Biochemist: What is the target, and where does the nanobody sit on it?

The target sequence is: MDPIVSHPQGVILKIHVQPRAKKTEIVGRHGQAVKIRLAAPPVDGRANEALVAYLAKILSRPRTDFSIISGAKGREKKILIRGATIEEVTKAFGV

The starting nanobody is: QVQLVETGGGLVQAGGSLRLSCATSGFTSDYLSMGWYRQAPGKERELVASIFESGIKFYADSVKGRFTISRDNAKNTISLEMNSLKPDDTAVYYCNIVLRSGPGKQNWGQGTQVTVSS

Predicted structure:
């Protein structure tokens, strides 16, 4: 049910990506995910890099803390944020 | 209910190898990850290796290139192949499973001792 789930290595964030946006922005909760509009083309490598860069900036964490653990080629993704807490991620994404 | 049983620990000389196994049961297919953690005397429990349901693996920097995590879905086991062991690898090793439902429910085994002598 929740887009933000605790894990021993940190937090898993479920994201629904909408590519080809004018700017990258958090839209809000979309079902069991956080919807993010992404200013990147829908190619796997560039979209994934842009998403990780955006999340890293929002949380003020190095990009190496972020790993796409599910959905690398799809719009529905799960991202592990190593060392993060539920409180930190919830505050950042407003859900 | 989830049960985790570690085997394969023991005493080994530096440079040697061990293979740890963890028999898992009492859950369906609804998990996020499985893994190995270790705790040396006086230290906090730390991640050694994990494998996600997607097949993606993570390793602590201290064990990269020496340890390999694997999962046998048919036998419901996870394994940790440990090569080029060092005295610093001495610890109790714990098997771990994180279930998908709820807020990341963790389940731990009882641990198996690995002792690496110089």
């Amino acid at each position: 049910m929740d887009p933000i789930v605790s894990h021993p290595q940190g937090v898993i964030l479920k994201i629904h990506v909408q590519p080809r946006a004018k700017k990258t922005e958090i839209v809000g909760r979309h079902g069991q995910a956080v919807k993010i509009r992404l200013a990147a083309p829908p190619v796997d490598g560039r979209a994934n890099e842009a998403l990780v860069a955006y999340l890293a900036k929002i949380l003020s964490r190095p990009r190496t803390d972020f790993s796409i653990i599910s959905g690398a080629k799809g719009r529905e993704k799960k991202i592990l944020i190593r060392g993060a807490t539920i409180e930190e991620v919830t505050k950042a994404f407003g859900v | 209910q989830v049960q985790l049983v570690e085997t394969g620990g023991g005493l080994v000389q530096a440079g040697g190898s061990l293979r740890l196994s963890c028999a898992t049961s009492g859950f369906t297919s609804d998990y996020l990850s499985m893994g190995w953690y270790r705790q040396a005397p006086g230290k906090e429990r730390e991640l050694v290796a994990s494998i996600f349901e997607s097949g993606i693996k993570f390793y602590a920097d201290s064990v990269k290139g020496r340890f390999t995590i694997s999962r046998d879905n048919a036998k419901n086991t996870i394994s940790l192949e440990m090569n080029s062991l060092k005295p610093d690898d001495t610890a109790v090793y714990y098997c771990n499973i994180v279930l998908r439902s709820g807020p990341g429910k963790q389940n731990w085994g009882q641990g198996t001792q690995v002792t690496v002598s110089s």

Structural biologist: It is the UPF0235 protein G4V39_08120 from Thermodesulfobacteriaceae. The site combines a loop, target H7, P8 and Q9, with strands bearing the hydrophobic I12, I69 and L80 and the charged K78. All structures and effects on binding here come from computation, not measurement. Numbering is sequential along each chain, not by an antibody scheme.

Biochemist: What does G104R do in the binder's CDR3?

Structural biologist: It is predicted to destabilize the complex. The glycine only grazes target V5 and S6, and the mutant has no reliable placement. Arginine may be too bulky here, or the loop may need glycine's flexibility.

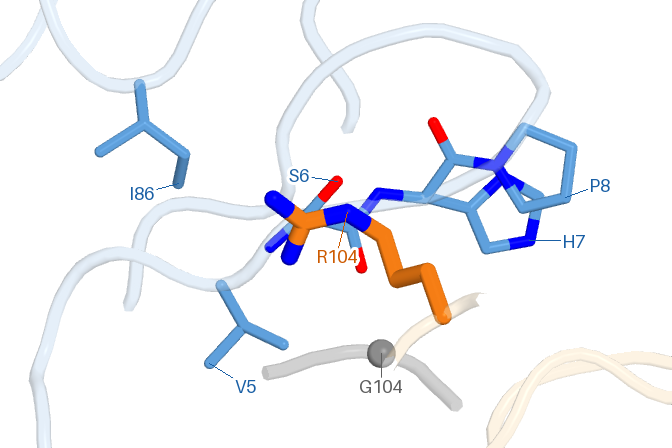
G104R is overlaid on the earlier pose near target V5, S6, H7 and P8, with the old side chain gray, the new orange and target residues blue. Dashes in these pictures mark polar contacts in a single prediction; a bond that most other predictions lack is treated as absent in the text.

Biochemist: And S33T in CDR1 with I56W in CDR2?

Structural biologist: Together they are predicted to destabilize it strongly. Binder S33 hydrogen-bonds to target H7, and binder I56 rests on target I69. With both enlarged, no convincing pose emerges, and either change could be responsible.

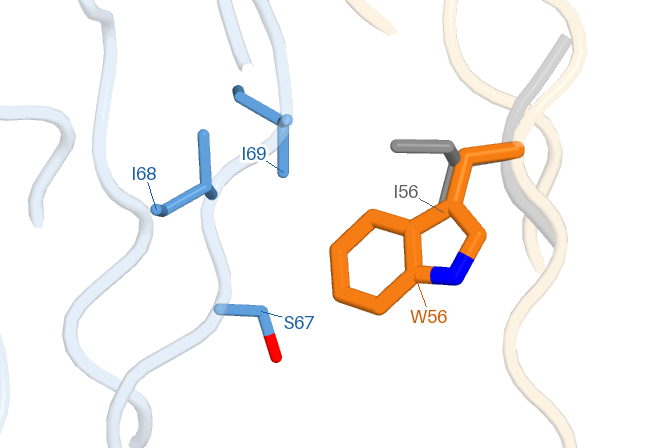
I56W is overlaid on the earlier pose beside target S67, I68 and I69.

Biochemist: What about S54T in CDR2?

Structural biologist: The prediction is a large destabilization. The serine hydrogen-bonds to the backbone of target I69. Threonine keeps the hydroxyl, yet the mutant's position becomes uncertain, perhaps because the added methyl disturbs that bond's geometry.

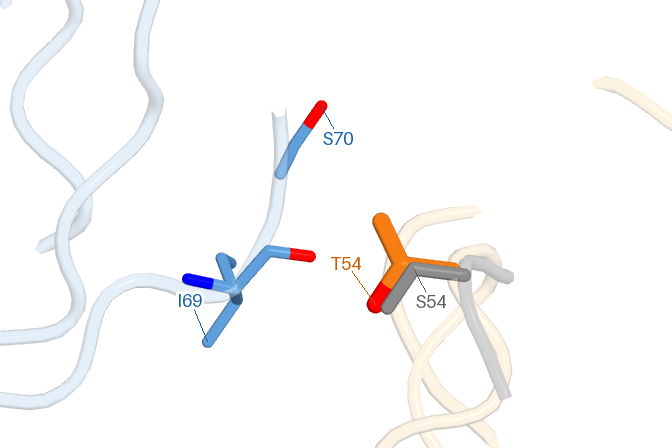
S54T is overlaid on the earlier pose beside target I69 and S70.

Biochemist: How does F58I, further along CDR2, fare?

Structural biologist: It is predicted to stabilize the complex greatly and becomes the running best. Phenylalanine lies against target S67, I69 and L80, whereas isoleucine only brushes these, Q9 and R82. Binder L32 gains target M1 and V5, and binder S54 gains target S70, although binder F52 loses target L80. The smaller side chain may let its neighbors settle better.

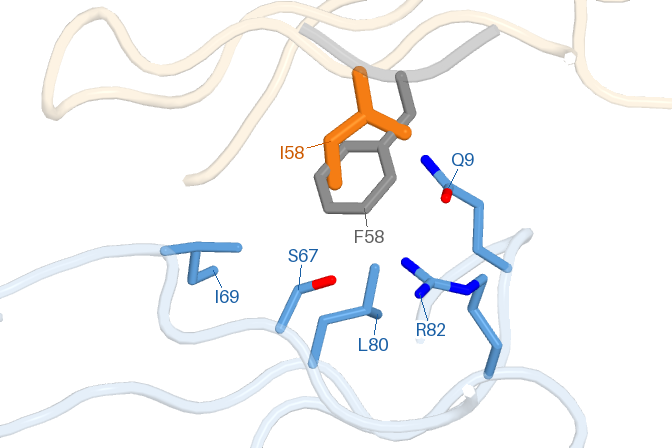
F58I is shown with target Q9, S67, I69, L80 and R82.

Biochemist: On that background, what does G102Y do in CDR3?

Structural biologist: It is predicted to destabilize the complex severely. Neither residue holds a lasting target contact, so the effect looks indirect. Binder L32 loses target M1, V5 and I12, and new contacts from binder F52 to target L80 and binder P103 to target V5 apparently cannot compensate.

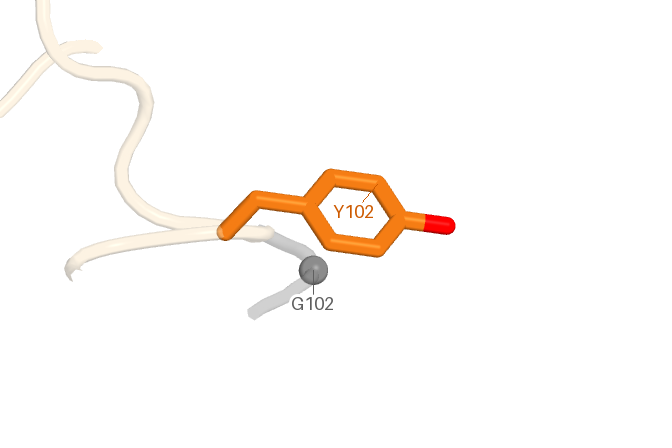
G102Y is shown with the old binder overlaid on the new pose and no target residue near enough to draw.

Biochemist: Suppose L32E in CDR1 comes with S54T?

Structural biologist: Strong destabilization is predicted. In the running best, the leucine touches target M1, V5, I12 and K78, and the serine meets target I69 and S70. The mutant cannot be placed with confidence. S54T is already harmful alone, so this says little about glutamate.

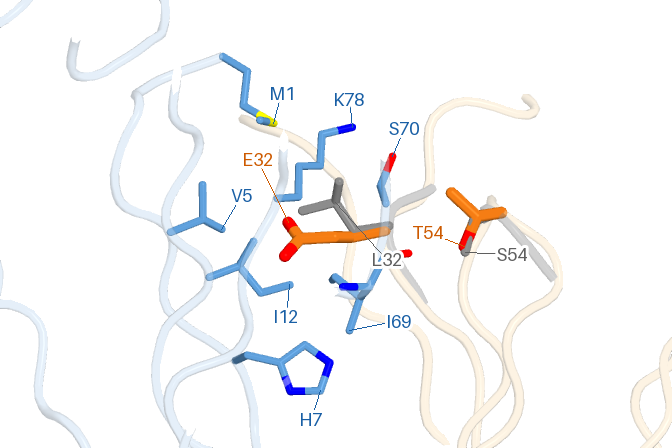
L32E and S54T are overlaid on the earlier pose near target I12, I69, S70 and K78.

Biochemist: And L32N by itself?

Structural biologist: That is predicted to destabilize the complex. Asparagine keeps target I12 and hydrogen-bonds to K78, but gives up M1 and V5. A neutral hydrogen bond may not repay the lost hydrophobic packing.

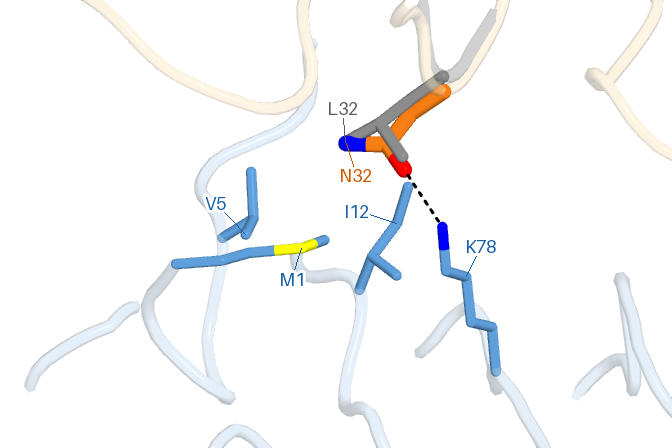
L32N is shown with target M1, V5, I12 and K78.

Biochemist: What happens with L99I in CDR3?

Structural biologist: Predicted stability is essentially unchanged, and the change is not kept. Neither side chain engages the target consistently. Backbone hydrogen bonds appear from binder G102 to target D2 and binder P103 to target S6, without evident benefit.

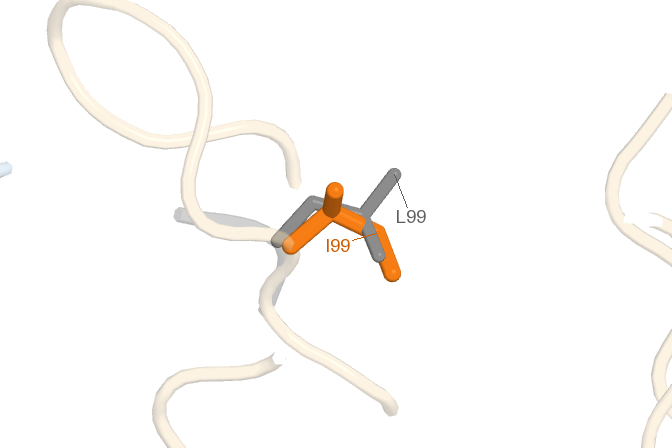
L99I is shown with no target residue near enough to draw.

Biochemist: What about F52S in CDR2?

Structural biologist: It is predicted to destabilize the complex sharply. The phenyl ring spans target H7 and I69, linking loop and strand. Serine instead meets target P8 and Q9 in a different pose, suggesting that the ring helps orient the nanobody.

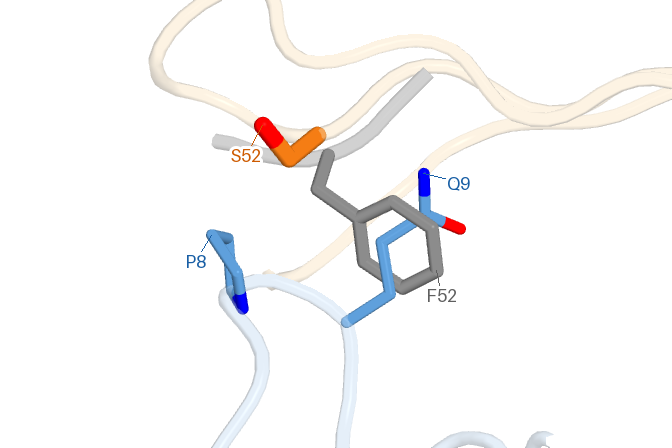
F52S is shown near target P8 and Q9, with the old binder overlaid on the new pose.

Biochemist: And S54D?

Structural biologist: A large destabilization is predicted. The serine bonds to target I69's backbone and leans on S70, while the aspartate mutant has no dependable pose. A carboxylate cannot donate a hydrogen bond, which may matter at this strand.

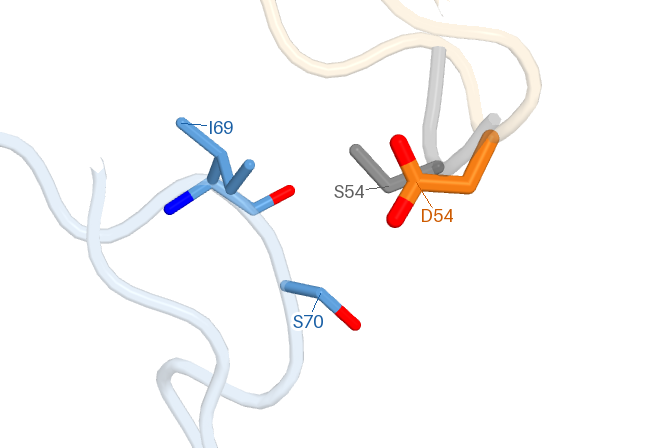
S54D is shown beside target I69 and S70.

Biochemist: How does F52W fare?

Structural biologist: It is predicted to destabilize the complex greatly. Tryptophan is still aromatic, but no clear arrangement replaces phenylalanine's fit against target H7 and I69. The double ring may be too large.

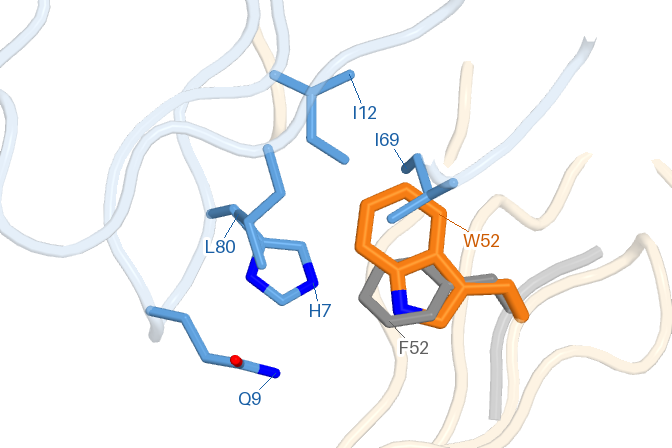
F52W is overlaid on the earlier pose among target H7, Q9, I12, I69 and L80.

Biochemist: And F52W together with N96S in CDR3?

Structural biologist: Again the prediction is strong destabilization. Binder N96 only skims target P8, and shortening it does not restore a credible pose when tryptophan replaces the ring against target H7 and I69.

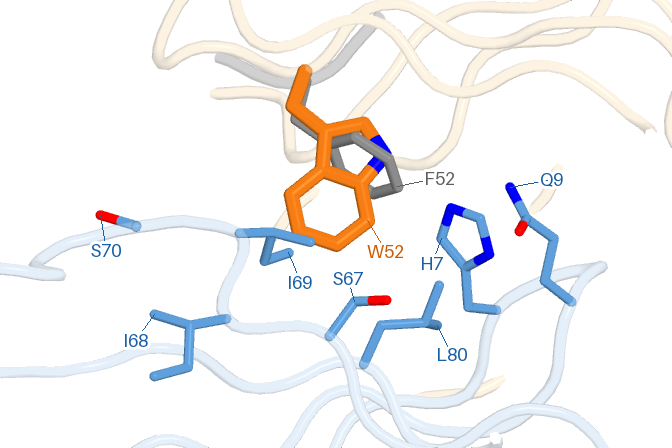
F52W from this pair is overlaid on the earlier pose near target H7, Q9, I69 and L80.

Biochemist: What do F52H and S54G do together?

Structural biologist: They are predicted to destabilize the complex heavily, leaving its arrangement uncertain. The ring against target H7 and I69 becomes smaller and more polar, and the hydroxyl bonded to target I69 disappears. Their effects cannot be separated.

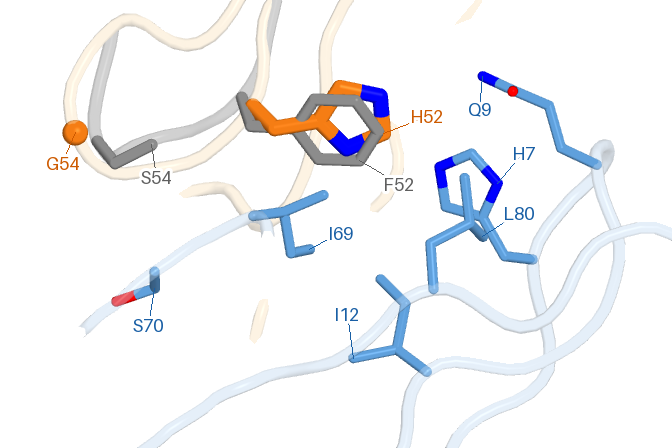
F52H and S54G are overlaid on the earlier pose near target H7, I69 and S70.

Biochemist: What about L32E with I56V?

Structural biologist: This pair is predicted to stabilize the complex, and both join F58I in the running best. Glutamate loses target M1 and V5 but keeps I12 and forms a salt bridge with K78, which binder E53 gives up. Valine, like isoleucine, rests on target I69. Charge pairing might explain the contrast with asparagine, but neither change can take the credit alone.

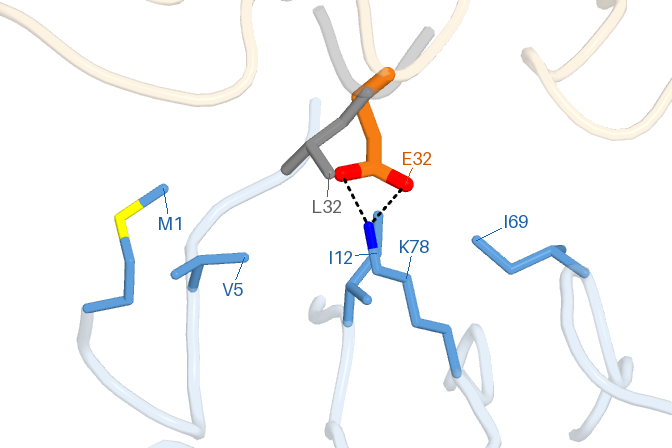
L32E is shown with target M1, V5, I12 and K78.

Biochemist: And E32L with S54G?

Structural biologist: That mutant is predicted to destabilize the complex. Leucine retains target I12, while the salt bridge to target K78 returns to binder E53. Glycine loses the hydrogen bond to target I69 and scarcely reaches it. Either loss could contribute.

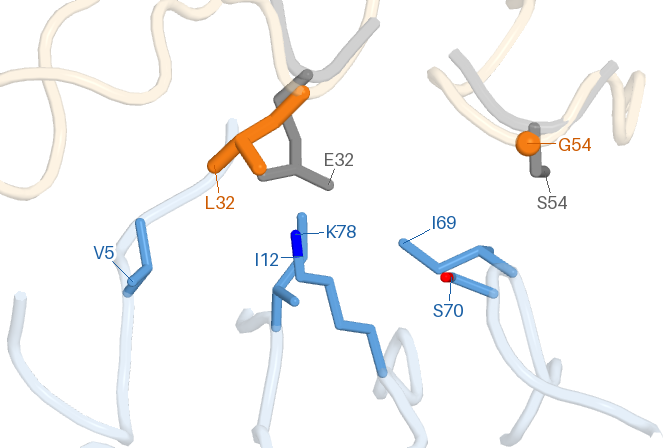
E32L and S54G are shown with target V5, I12, I69, S70 and K78.

Biochemist: How about F52V with R100F in CDR3?

Structural biologist: Severe destabilization is predicted. Binder R100 sits near the likewise positive target K78, so replacing it might ease repulsion, but valine removes the ring against target H7 and I69. No trustworthy pose results. The other position 52 mutants make valine a suspect, though neither change is isolated.

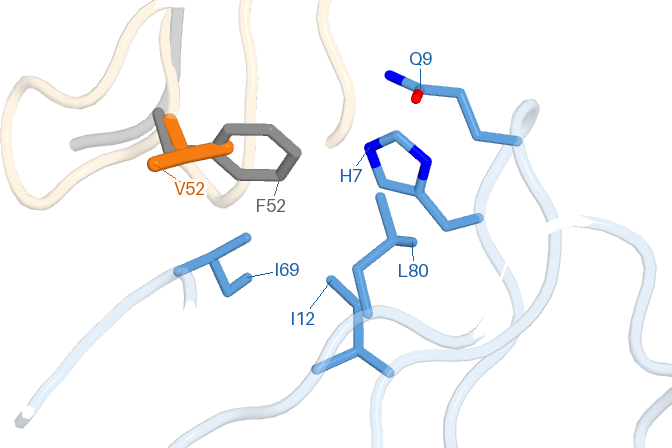
F52V is overlaid on the earlier pose among target H7, Q9, I12, I69 and L80.

Biochemist: What does I58W do?

Structural biologist: It is predicted to destabilize the complex substantially. Isoleucine's glancing contacts give way to packing against target R82, while binder Y37 loses target P8 and Q9 and binder F52 loses target H7. The bulk seems to lever the nanobody off the loop, consistent with isoleucine also outdoing phenylalanine.

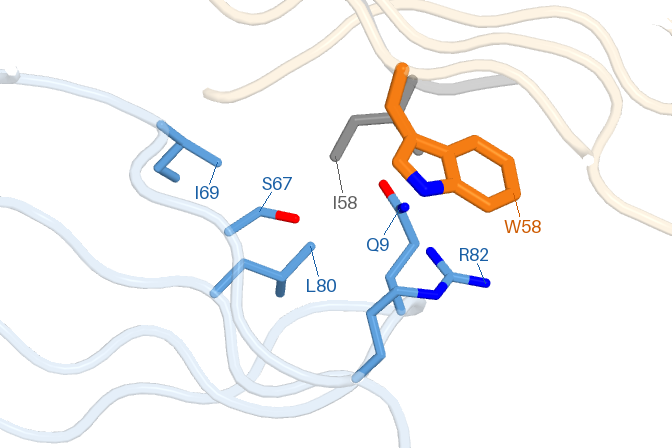
I58W is shown with target Q9, S67, I69, L80 and R82.

Biochemist: And K105R in CDR3?

Structural biologist: It is predicted to stabilize the complex and is kept. Lysine hardly reaches target V5, whereas arginine lies against it and hydrogen-bonds to the backbone of target S6. Both are positive, so the gain probably reflects the guanidinium group's reach and shape.

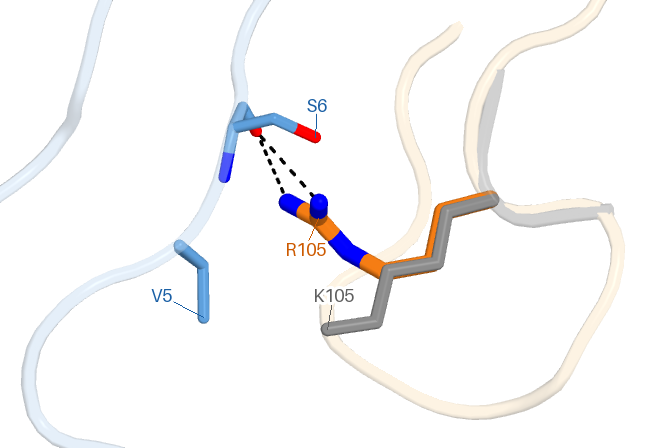
K105R is shown beside target V5 and S6.

Biochemist: Which design comes out best overall?

Structural biologist: The one carrying L32E, I56V, F58I and K105R. Together they are predicted to stabilize the complex greatly relative to the start, with a confidently modelled interface.

Its sequence is: QVQLVETGGGLVQAGGSLRLSCATSGFTSDYESMGWYRQAPGKERELVASIFESGVKIYADSVKGRFTISRDNAKNTISLEMNSLKPDDTAVYYCNIVLRSGPGRQNWGQGTQVTVSS

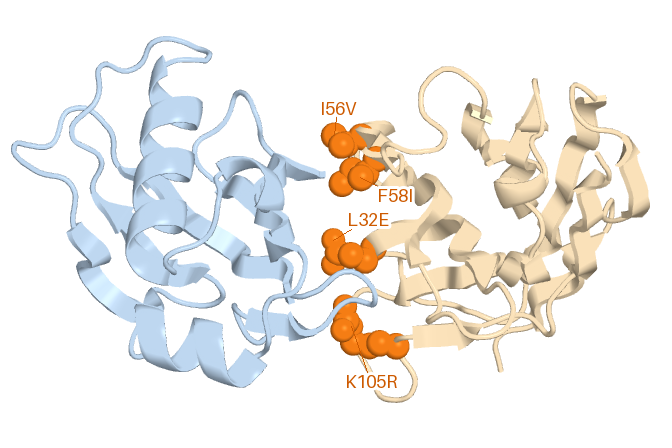
The whole final complex shows the target in pale blue, the binder in pale orange and the changed side chains as orange spheres.

Biochemist: So what does this target want from a binder?

Structural biologist: The predictions favor phenylalanine at binder position 52, spanning target H7 and I69, and serine at 54, bonding to target I69's backbone. The target's H7 to Q9 loop is held by hydrogen bonds from binder S33, Y37 and S50 and packing from binder L47, V98, Q106 and W108, though none of these is changed alone.

Around that core, they favor a modest aliphatic side chain at binder 58, arginine at 105 reaching the target's backbone, and, as a pair, glutamate at 32 beside target K78 with valine at 56. They disfavor aromatic bulk at binder 58, large replacements for the glycines at 102 and 104, asparagine at 32, and every mutant here that alters 52 or 54.